Mutating a nanobody against a Runella response regulator

The site on this response regulator from Runella poses a problem of mixed chemistry. Its largely helical surface presents leucines and a tyrosine among amides, glutamates and a lysine, so a binder has to cover the nonpolar groups while leaving the polar ones access to water or a suitable partner. Here the binder was a nanobody, changed one mutation at a time. All structures and binding outcomes below were predicted by computation, and none was measured.

The target sequence, which may be one domain of the protein: MKNEKVNIFYIDDDADDRMLFEEALAEVDKSIALTALEDADELLYILDNPPPVPYLIFVDLNMPRKNGYQLLKEIKSNQSFRRFPVLILTTSAEEEAIENARLLGANAFITKPSNFASLKAILNKCLKLDWNIASPHGFVIGAN

The starting nanobody: EVQLVESGGGLVQAGGSLRLSCVASGIIKRSDLYAWYRQPPGNERDWVATILEDEYAYADSVKGRFTVSRDNAKNTLYLQMNSLEPEDTATYYCWDIFNEIWGQGTLVTVSS

Predicted complex (target, then binder):
């Protein structure tokens, strides 16, 4: 079924978090391509100019100029982009962040784990889920 | 440029009701996502409710008692607060989630 290279998008303005995500993803599966971006408008531009189709889009909420809430809204409001699964990956575990992400149409909410092993476990779990199903797992995903 | 102005706060007895308003001015056409927060005396701001067009989310602490709504023609967000309790005493703020703009707040005091 899948003959194309899997492409993951990750948008986060924190360079350390982007580096850790890239390293964790590479240890989970080296064949997966990663497009790591620091700016929300850059993502929207890339999605509009036929790049490799993202399998999953990970979005941090706390970003300057256009935050992850606005980015999530713009993705889910666009007829061409709303089909892409969007997973929130952010430091907050607050009720507000979870419920706002759900209201905006995120496919899952993940609190950034405190260690590298947990990050790998979360990425591996996300890659094994079937995101063509409306709710393949509970909305909040943890490493356990 | 964007300003949020809350009004409708005041003193009310427990069991009573108040309706708060938040009027957005300036560059208002870009944001569809607003929230109400409250800051009890000596505490941090707590999320109360969010409104996106005609969809809503509420904090568990206010479900069933508070209702948000909006009037797009007046560019106004409302918070209807019913069955008020002393624990609802706080300064209430509206928040433009996309533009990250806070209002100045309106004080609600619920006496027992």
């Amino acid at each position: 079924m899948k003959n194309e290279k899997v492409n993951i998008f990750y948008i986060d303005d924190d360079a350390d978090d982007r580096m850790l995500f890239e390293e964790a993803l590479a240890e989970v599966d080296k064949s997966i391509a990663l497009t790591a971006l620091e700016d929300a408008d850059e993502l929207l531009y890339i999605l509009d100019n036929p790049p490799p189709v993202p399998y999953l889009i990970f979005v941090d909420l706390n970003m300057p100029r256009k935050n992850g809430y606005q980015l999530l809204k713009e993705i889910k409001s666009n007829q061409s982009f709303r089909r892409f699964p969007v997973l929130i990956l952010t430091t907050s575990a607050e009720e507000e962040a979870i419920e706002n992400a759900r209201l905006l149409g995120a496919n899952a909410f993940i609190t950034k784990p405190s260690n590298f092993a947990s990050l790998k476990a979360i990425l591996n779990k996300c890659l094994k889920l079937d995101w063509n199903i409306a709710s393949p797992h509970g909305f909040v995903i943890g490493a356990n | 440029e964007v300003q949020l102005v809350e009004s409708g706060g005041g003193l009310v007895q427990a069991g009573g009701s108040l309706r708060l308003s938040c009027v957005a001015s300036g560059i208002i056409k870009r944001s569809d996502l607003y929230a109400w927060y409250r800051q009890p005396p000596g505490n941090e701001r707590d999320w109360v409710a969010t409104i996106l067009e005609d969809e809503y989310a509420y904090a568990d602490s206010v479900k069933g008692r508070f209702t948000v709504s909006r009037d797009n023609a007046k560019n106004t967000l409302y918070l209807q607060m019913n069955s008020l309790e002393p624990e609802d005493t706080a300064t209430y703020y509206c928040w433009d989630i996309f533009n990250e703009i806070w209002g100045q707040g309106t004080l609600v005091t619920v006496s027992s």

Numbering runs sequentially along each chain and follows no antibody scheme. In the starting model, binder Asp32 in CDR1 and Glu53 in CDR2 both formed salt bridges with target Lys73. Binder Leu33, Thr50 and Leu52 together covered target Leu103 and Leu104. In CDR3, Ile97, Phe98 and Glu100 met the target around Asn67, Tyr69, Gln70 and Lys73, while framework residues Tyr37, Trp47 and Asp60 faced the target's Glu95, Glu96 and Glu99. Each design was compared with its parent, the best design up to that point.

The first design, Tyr56→Ser in CDR2, was a better predicted binder and became the parent. Both the tyrosine and the serine only grazed target Leu103, so no new contact explained the gain. A small polar side chain may simply have been easier to accommodate at the rim of the interface than an aromatic ring.

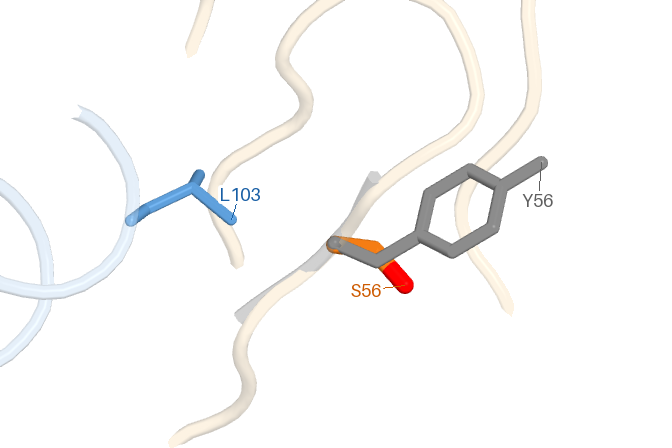
Tyr56→Ser beside target Leu103, with the old side chain in gray, the new one in orange and the target in blue. In every panel, a dashed line is a polar contact in that particular model; the text counts only contacts that most of the models share.

Phe98→Val, in CDR3, was predicted to be severely damaging. The phenylalanine had lain against target Tyr69, Gln70 and Lys73, whereas valine reached only Gln70. Valine is also nonpolar, but it was probably too short to span the surface that the ring had covered.

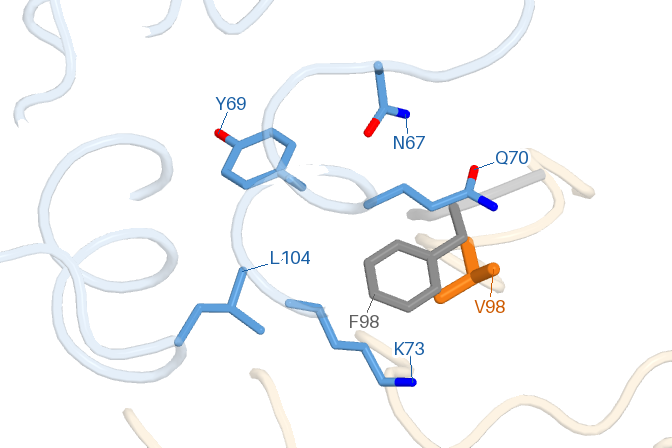
Phe98→Val with target Asn67, Tyr69, Gln70, Lys73 and Leu104.

At the neighboring position, Ile97→Leu gave a much poorer predicted binder. Leucine still rested against target Tyr69, but the backbone hydrogen bond that Ile97 had made to target Asn67 was gone. Isoleucine branches closer to the main chain than leucine does and restricts it more, which may have held CDR3 in the shape needed for that bond.

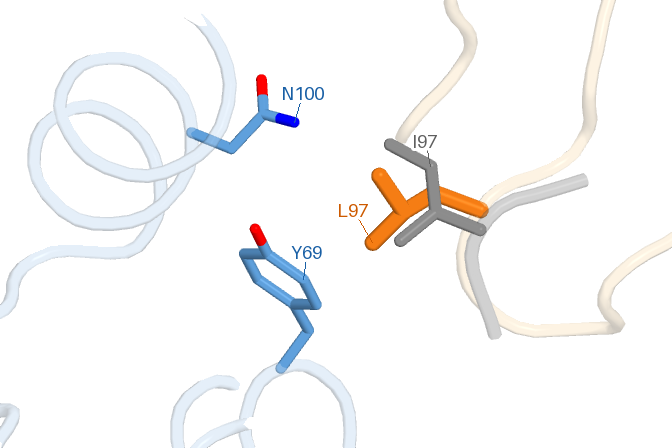
Ile97→Leu with target Tyr69 and Asn100.

Thr50→Arg in CDR2 was predicted to do heavy damage. Threonine had hydrogen-bonded to target Asn100 while fitting against both that residue and Leu103. With arginine the complex could not be modelled reliably, so its contacts were unknown. Most likely a long, charged side chain did not fit a space suited to a hydroxyl and a methyl group.

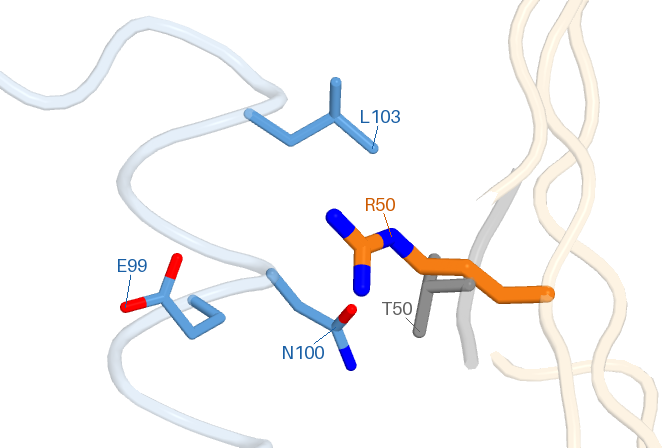
Thr50→Arg with target Glu99, Asn100 and Leu103.

The design carrying Leu33→Asn in CDR1 was a far poorer predicted binder. The leucine had made a hydrophobic contact with target Leu104, and no dependable binding arrangement emerged for the mutant. The two side chains are broadly similar in size, so I suspect the cost lay in pressing a polar amide against a leucine, which offers it no side-chain hydrogen bonds.

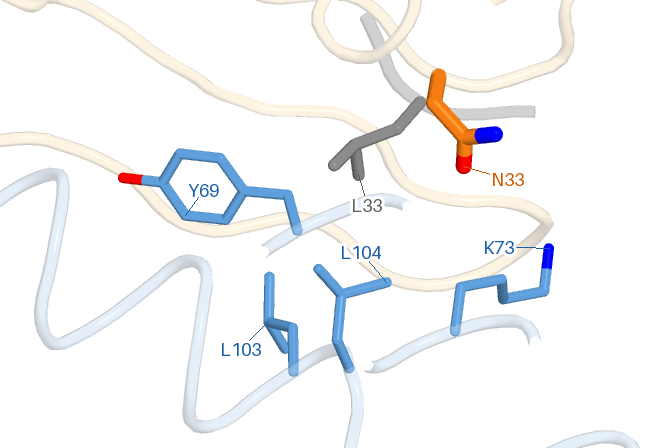
Leu33→Asn with target Tyr69, Lys73, Leu103 and Leu104.

Glu100→Arg, a charge reversal in CDR3, was predicted to be strongly damaging. The glutamate had hydrogen-bonded to target Asn67. Arginine still leaned on Asn67 but bonded instead to the backbone of target Met63 and Pro64. Those new bonds apparently did not make up for the original bond or for the change in charge.

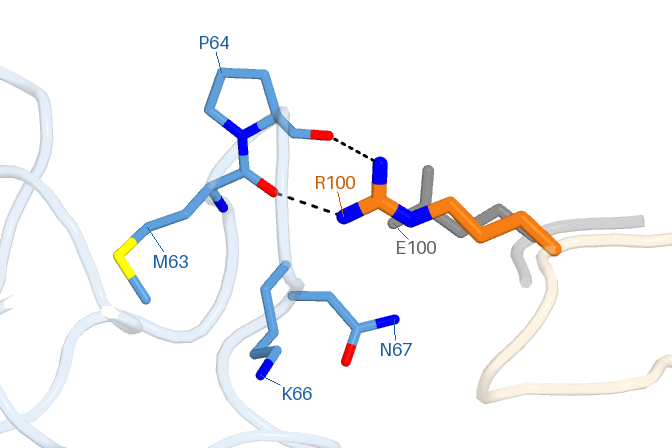
Glu100→Arg with target Met63, Pro64, Lys66 and Asn67.

Leu52→Glu in CDR2 was predicted to be tolerated, with no clear gain, and the parent was kept. Leucine had sat against target Lys73, Leu103 and Leu104. Glutamate preserved the contacts with both leucines and formed a salt bridge with Lys73, but binder Asp32 lost its own bridge to that lysine. One ion pair seems merely to have replaced another.

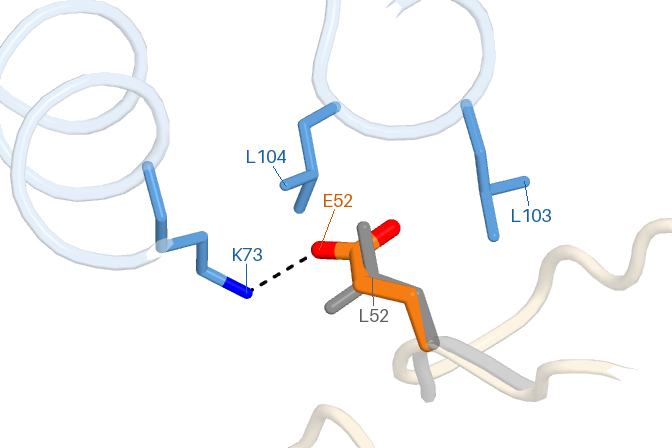
Leu52→Glu with target Lys73, Leu103 and Leu104.

Ser56→Met produced a poorer predicted binder, so the serine stayed. Like serine, methionine had only a glancing contact with target Leu103, which left the difference unexplained. Since serine outperformed both tyrosine and methionine, this CDR2 position may favor a small, easily hydrated residue over a large one that finds little to cover.

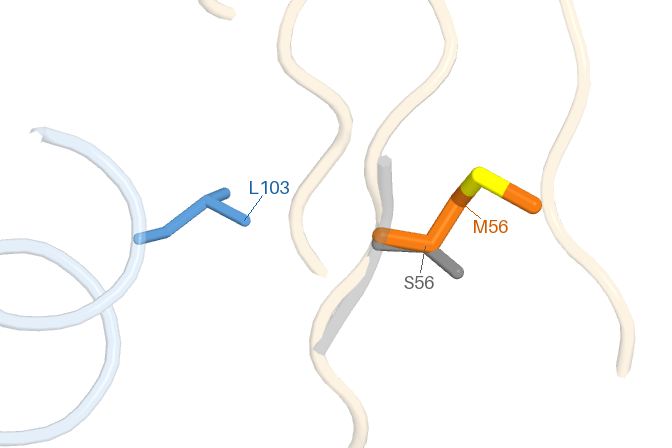
Ser56→Met beside target Leu103.

Ile51→Val, also in CDR2, was predicted to be advantageous and was carried forward with Ser56. Isoleucine had just brushed target Leu103, and valine made no persistent contact with the target at all. Any benefit was therefore probably indirect. Removing one carbon might have let the loop settle better around the binder's flanking contact residues, Thr50 and Leu52.

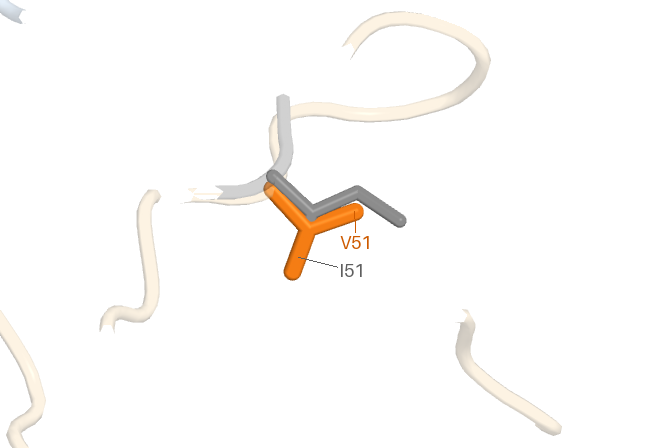
Ile51→Val, with no target residue near enough to be drawn.

Leu33→Met made a better predicted binder and joined the other two mutations in the parent. Methionine kept the leucine's contact with target Leu104 and extended to target Asn100 as well. Taken with the asparagine result, this suggested that the CDR1 position needed a nonpolar side chain, and that a longer, more flexible one filled the space more fully.

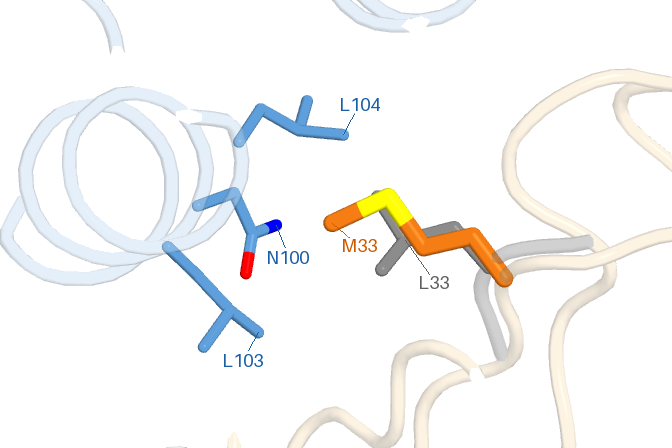
Leu33→Met with target Asn100, Leu103 and Leu104.

With Glu53→Asp in CDR2, predicted binding was essentially unchanged, and the mutation was not retained. Either acid formed the salt bridge with target Lys73. The charge seemed to matter more than the length of the side chain, perhaps because a flexible lysine can follow a carboxylate over a short distance.

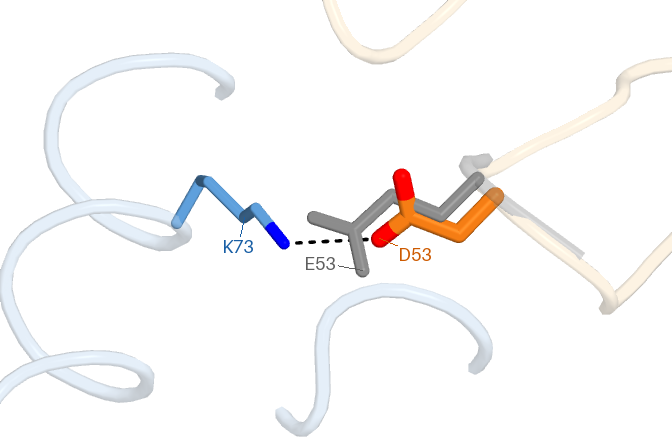
Glu53→Asp beside target Lys73.

Ala59→Ser was predicted to be neutral and left the parent in place. At this end of CDR2, alanine and serine alike made only marginal contact with target Glu95. The added hydroxyl gained no hydrogen bond to the target, consistent with its lack of effect.

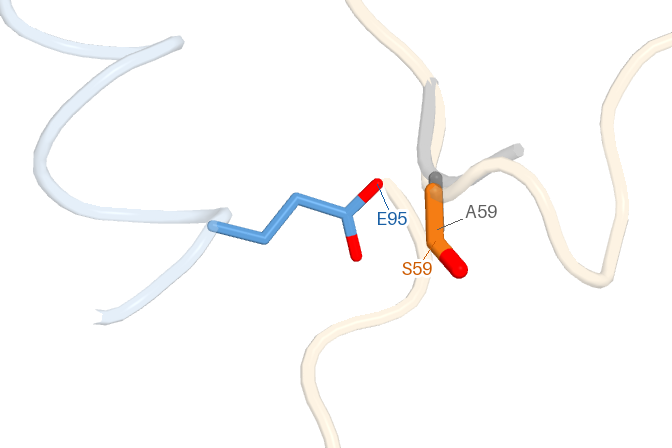
Ala59→Ser beside target Glu95.

Phe98→Ile in CDR3 yielded a much poorer predicted binder. Isoleucine kept contact with target Gln70 and Lys73 and added a backbone hydrogen bond to Gln70, but it no longer reached Tyr69. The effects spread across the interface. Binder Ile97 lost its backbone bond to target Asn67, and target Lys73 lost both its contact with binder Leu52 and its salt bridge with binder Glu53. In exchange, binder Asp32 settled against Lys73, and binder Tyr37 regained a hydrogen bond and close contact with target Glu96 that the parent lacked. The ring thus appeared to help seat the nanobody in a way that a branched aliphatic group could not.

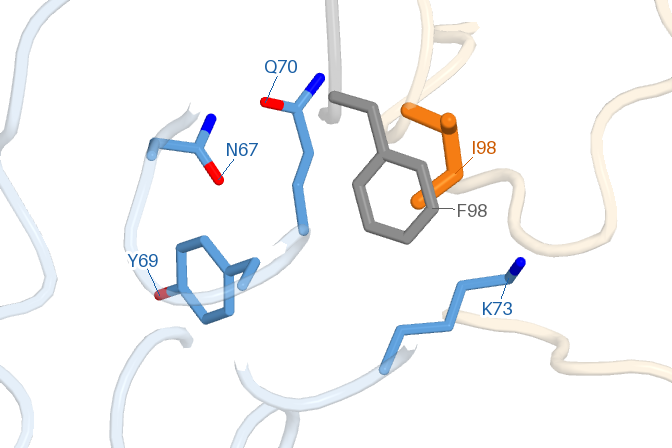
Phe98→Ile with target Asn67, Tyr69, Gln70 and Lys73.

Tyr58→Arg in CDR2 was predicted to be tolerated but did not displace the parent. A positive charge near target Glu95 could in principle form a salt bridge, yet the arginine only skimmed that residue, as the tyrosine had. Proximity to an opposite charge was apparently not enough to help.

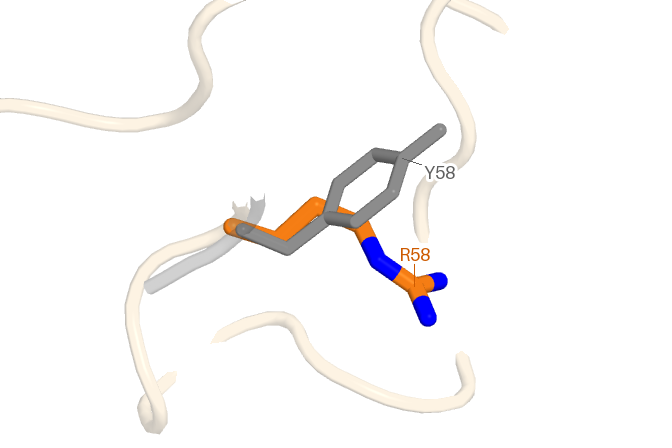
Tyr58→Arg, with no target residue close enough to appear.

Ala57→Met, one residue earlier in CDR2, was predicted to be highly damaging. Alanine had lightly touched target Glu99 and Leu103. Methionine made fuller contact with Leu103, but binder Asp60 lost its backbone hydrogen bond to target Glu95. The larger side chain may have acted as a wedge, gaining a local contact while lifting the adjoining framework away.

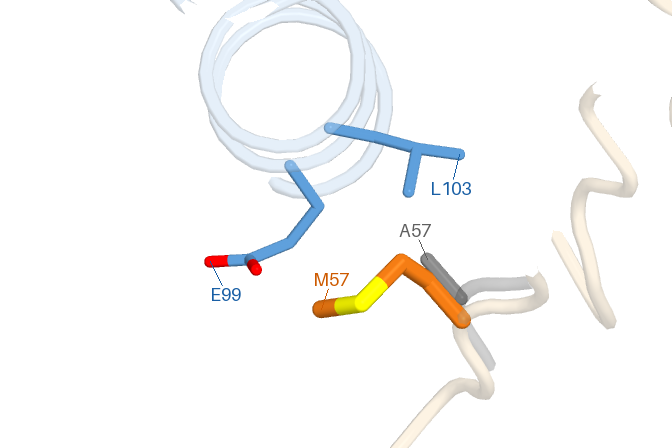
Ala57→Met with target Glu99 and Leu103.

The Tyr58→Phe design was about as good a predicted binder as the parent, which was kept. With or without its hydroxyl, the ring scarcely met target Glu95. Tyrosine, arginine and phenylalanine all fared alike here, suggesting that this side chain contributed little to the interface.

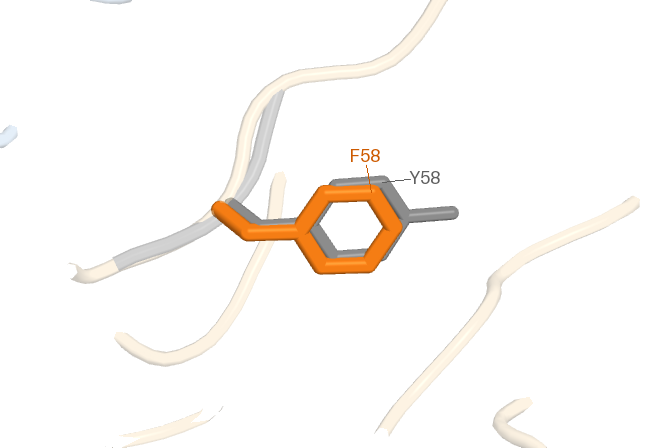
Tyr58→Phe, with no target residue within drawing distance.

Phe98→Asp was predicted to be very damaging. Aspartate formed a salt bridge with target Lys73 but gave up the ring's packing against Tyr69, Gln70 and Lys73. Binder Glu53 lost its bridge to the lysine, and binder Ile97 lost both its backbone bond to target Asn67 and its contact with Tyr69. Binder Tyr37 again recovered its hydrogen bond and packing with target Glu96, without rescuing the design. All three replacements for Phe98 failed to reach target Tyr69, which pointed to that contact as an important part of the ring's role.

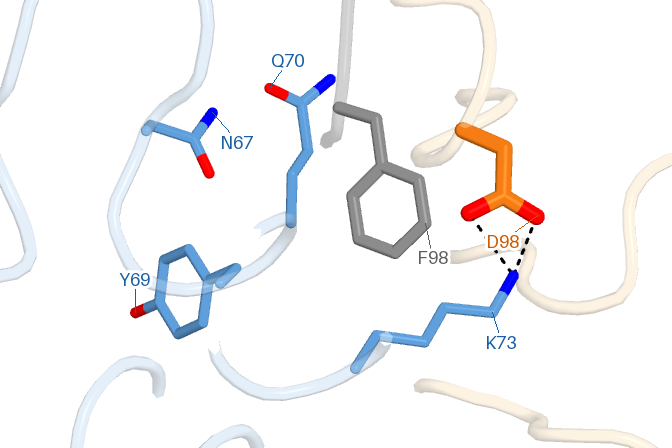
Phe98→Asp with target Asn67, Tyr69, Gln70 and Lys73.

Asp32→Glu in CDR1 made no appreciable difference to predicted binding and was not adopted. The longer acid maintained the salt bridge with target Lys73. As at binder position 53, the pairing seemed able to absorb a difference of one methylene group.

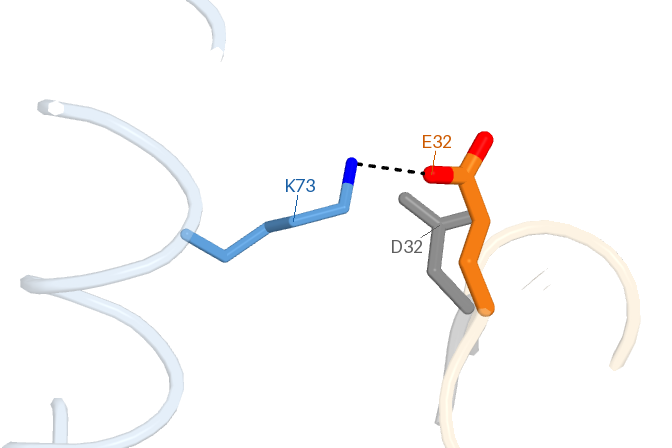
Asp32→Glu beside target Lys73.

The best design overall carried Leu33→Met + Ile51→Val + Tyr56→Ser. It was a far better predicted binder than the starting nanobody, and its interface was modelled with confidence.

Its sequence: EVQLVESGGGLVQAGGSLRLSCVASGIIKRSDMYAWYRQPPGNERDWVATVLEDESAYADSVKGRFTVSRDNAKNTLYLQMNSLEPEDTATYYCWDIFNEIWGQGTLVTVSS

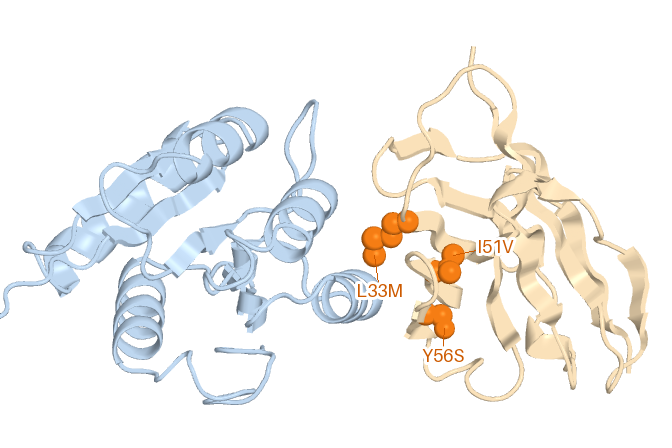
The whole final complex, with the target in pale blue, the binder in pale orange and the binder's Met33, Val51 and Ser56 side chains as orange spheres.

For this target, the predictions favored a CDR3 with phenylalanine at 98 spanning target Tyr69, Gln70 and Lys73, and with Ile97 and Glu100 hydrogen-bonding to target Asn67. Over target Asn100, Leu103 and Leu104, they favored a flexible nonpolar methionine at binder position 33, a compact threonine at 50, and a side chain at 52 that reached both leucines, as leucine and glutamate each did. Acids at binder positions 32 and 53 paired with target Lys73, and either length served. Framework Trp47 and Asp60 remained against the target's acidic patch, though neither was tested by mutation.

At the edge of the interface, the models preferred smaller binder residues, namely Val51, Ser56 and Ala57, and were indifferent to the changes tried at 58 and 59. They argued against bulk at 56 or 57, arginine at 50 or 100, a polar amide at 33, loss of the ring at 98, and even the conservative change to leucine at 97. New salt bridges and hydrogen bonds brought no predicted advantage when they came at the expense of existing ones.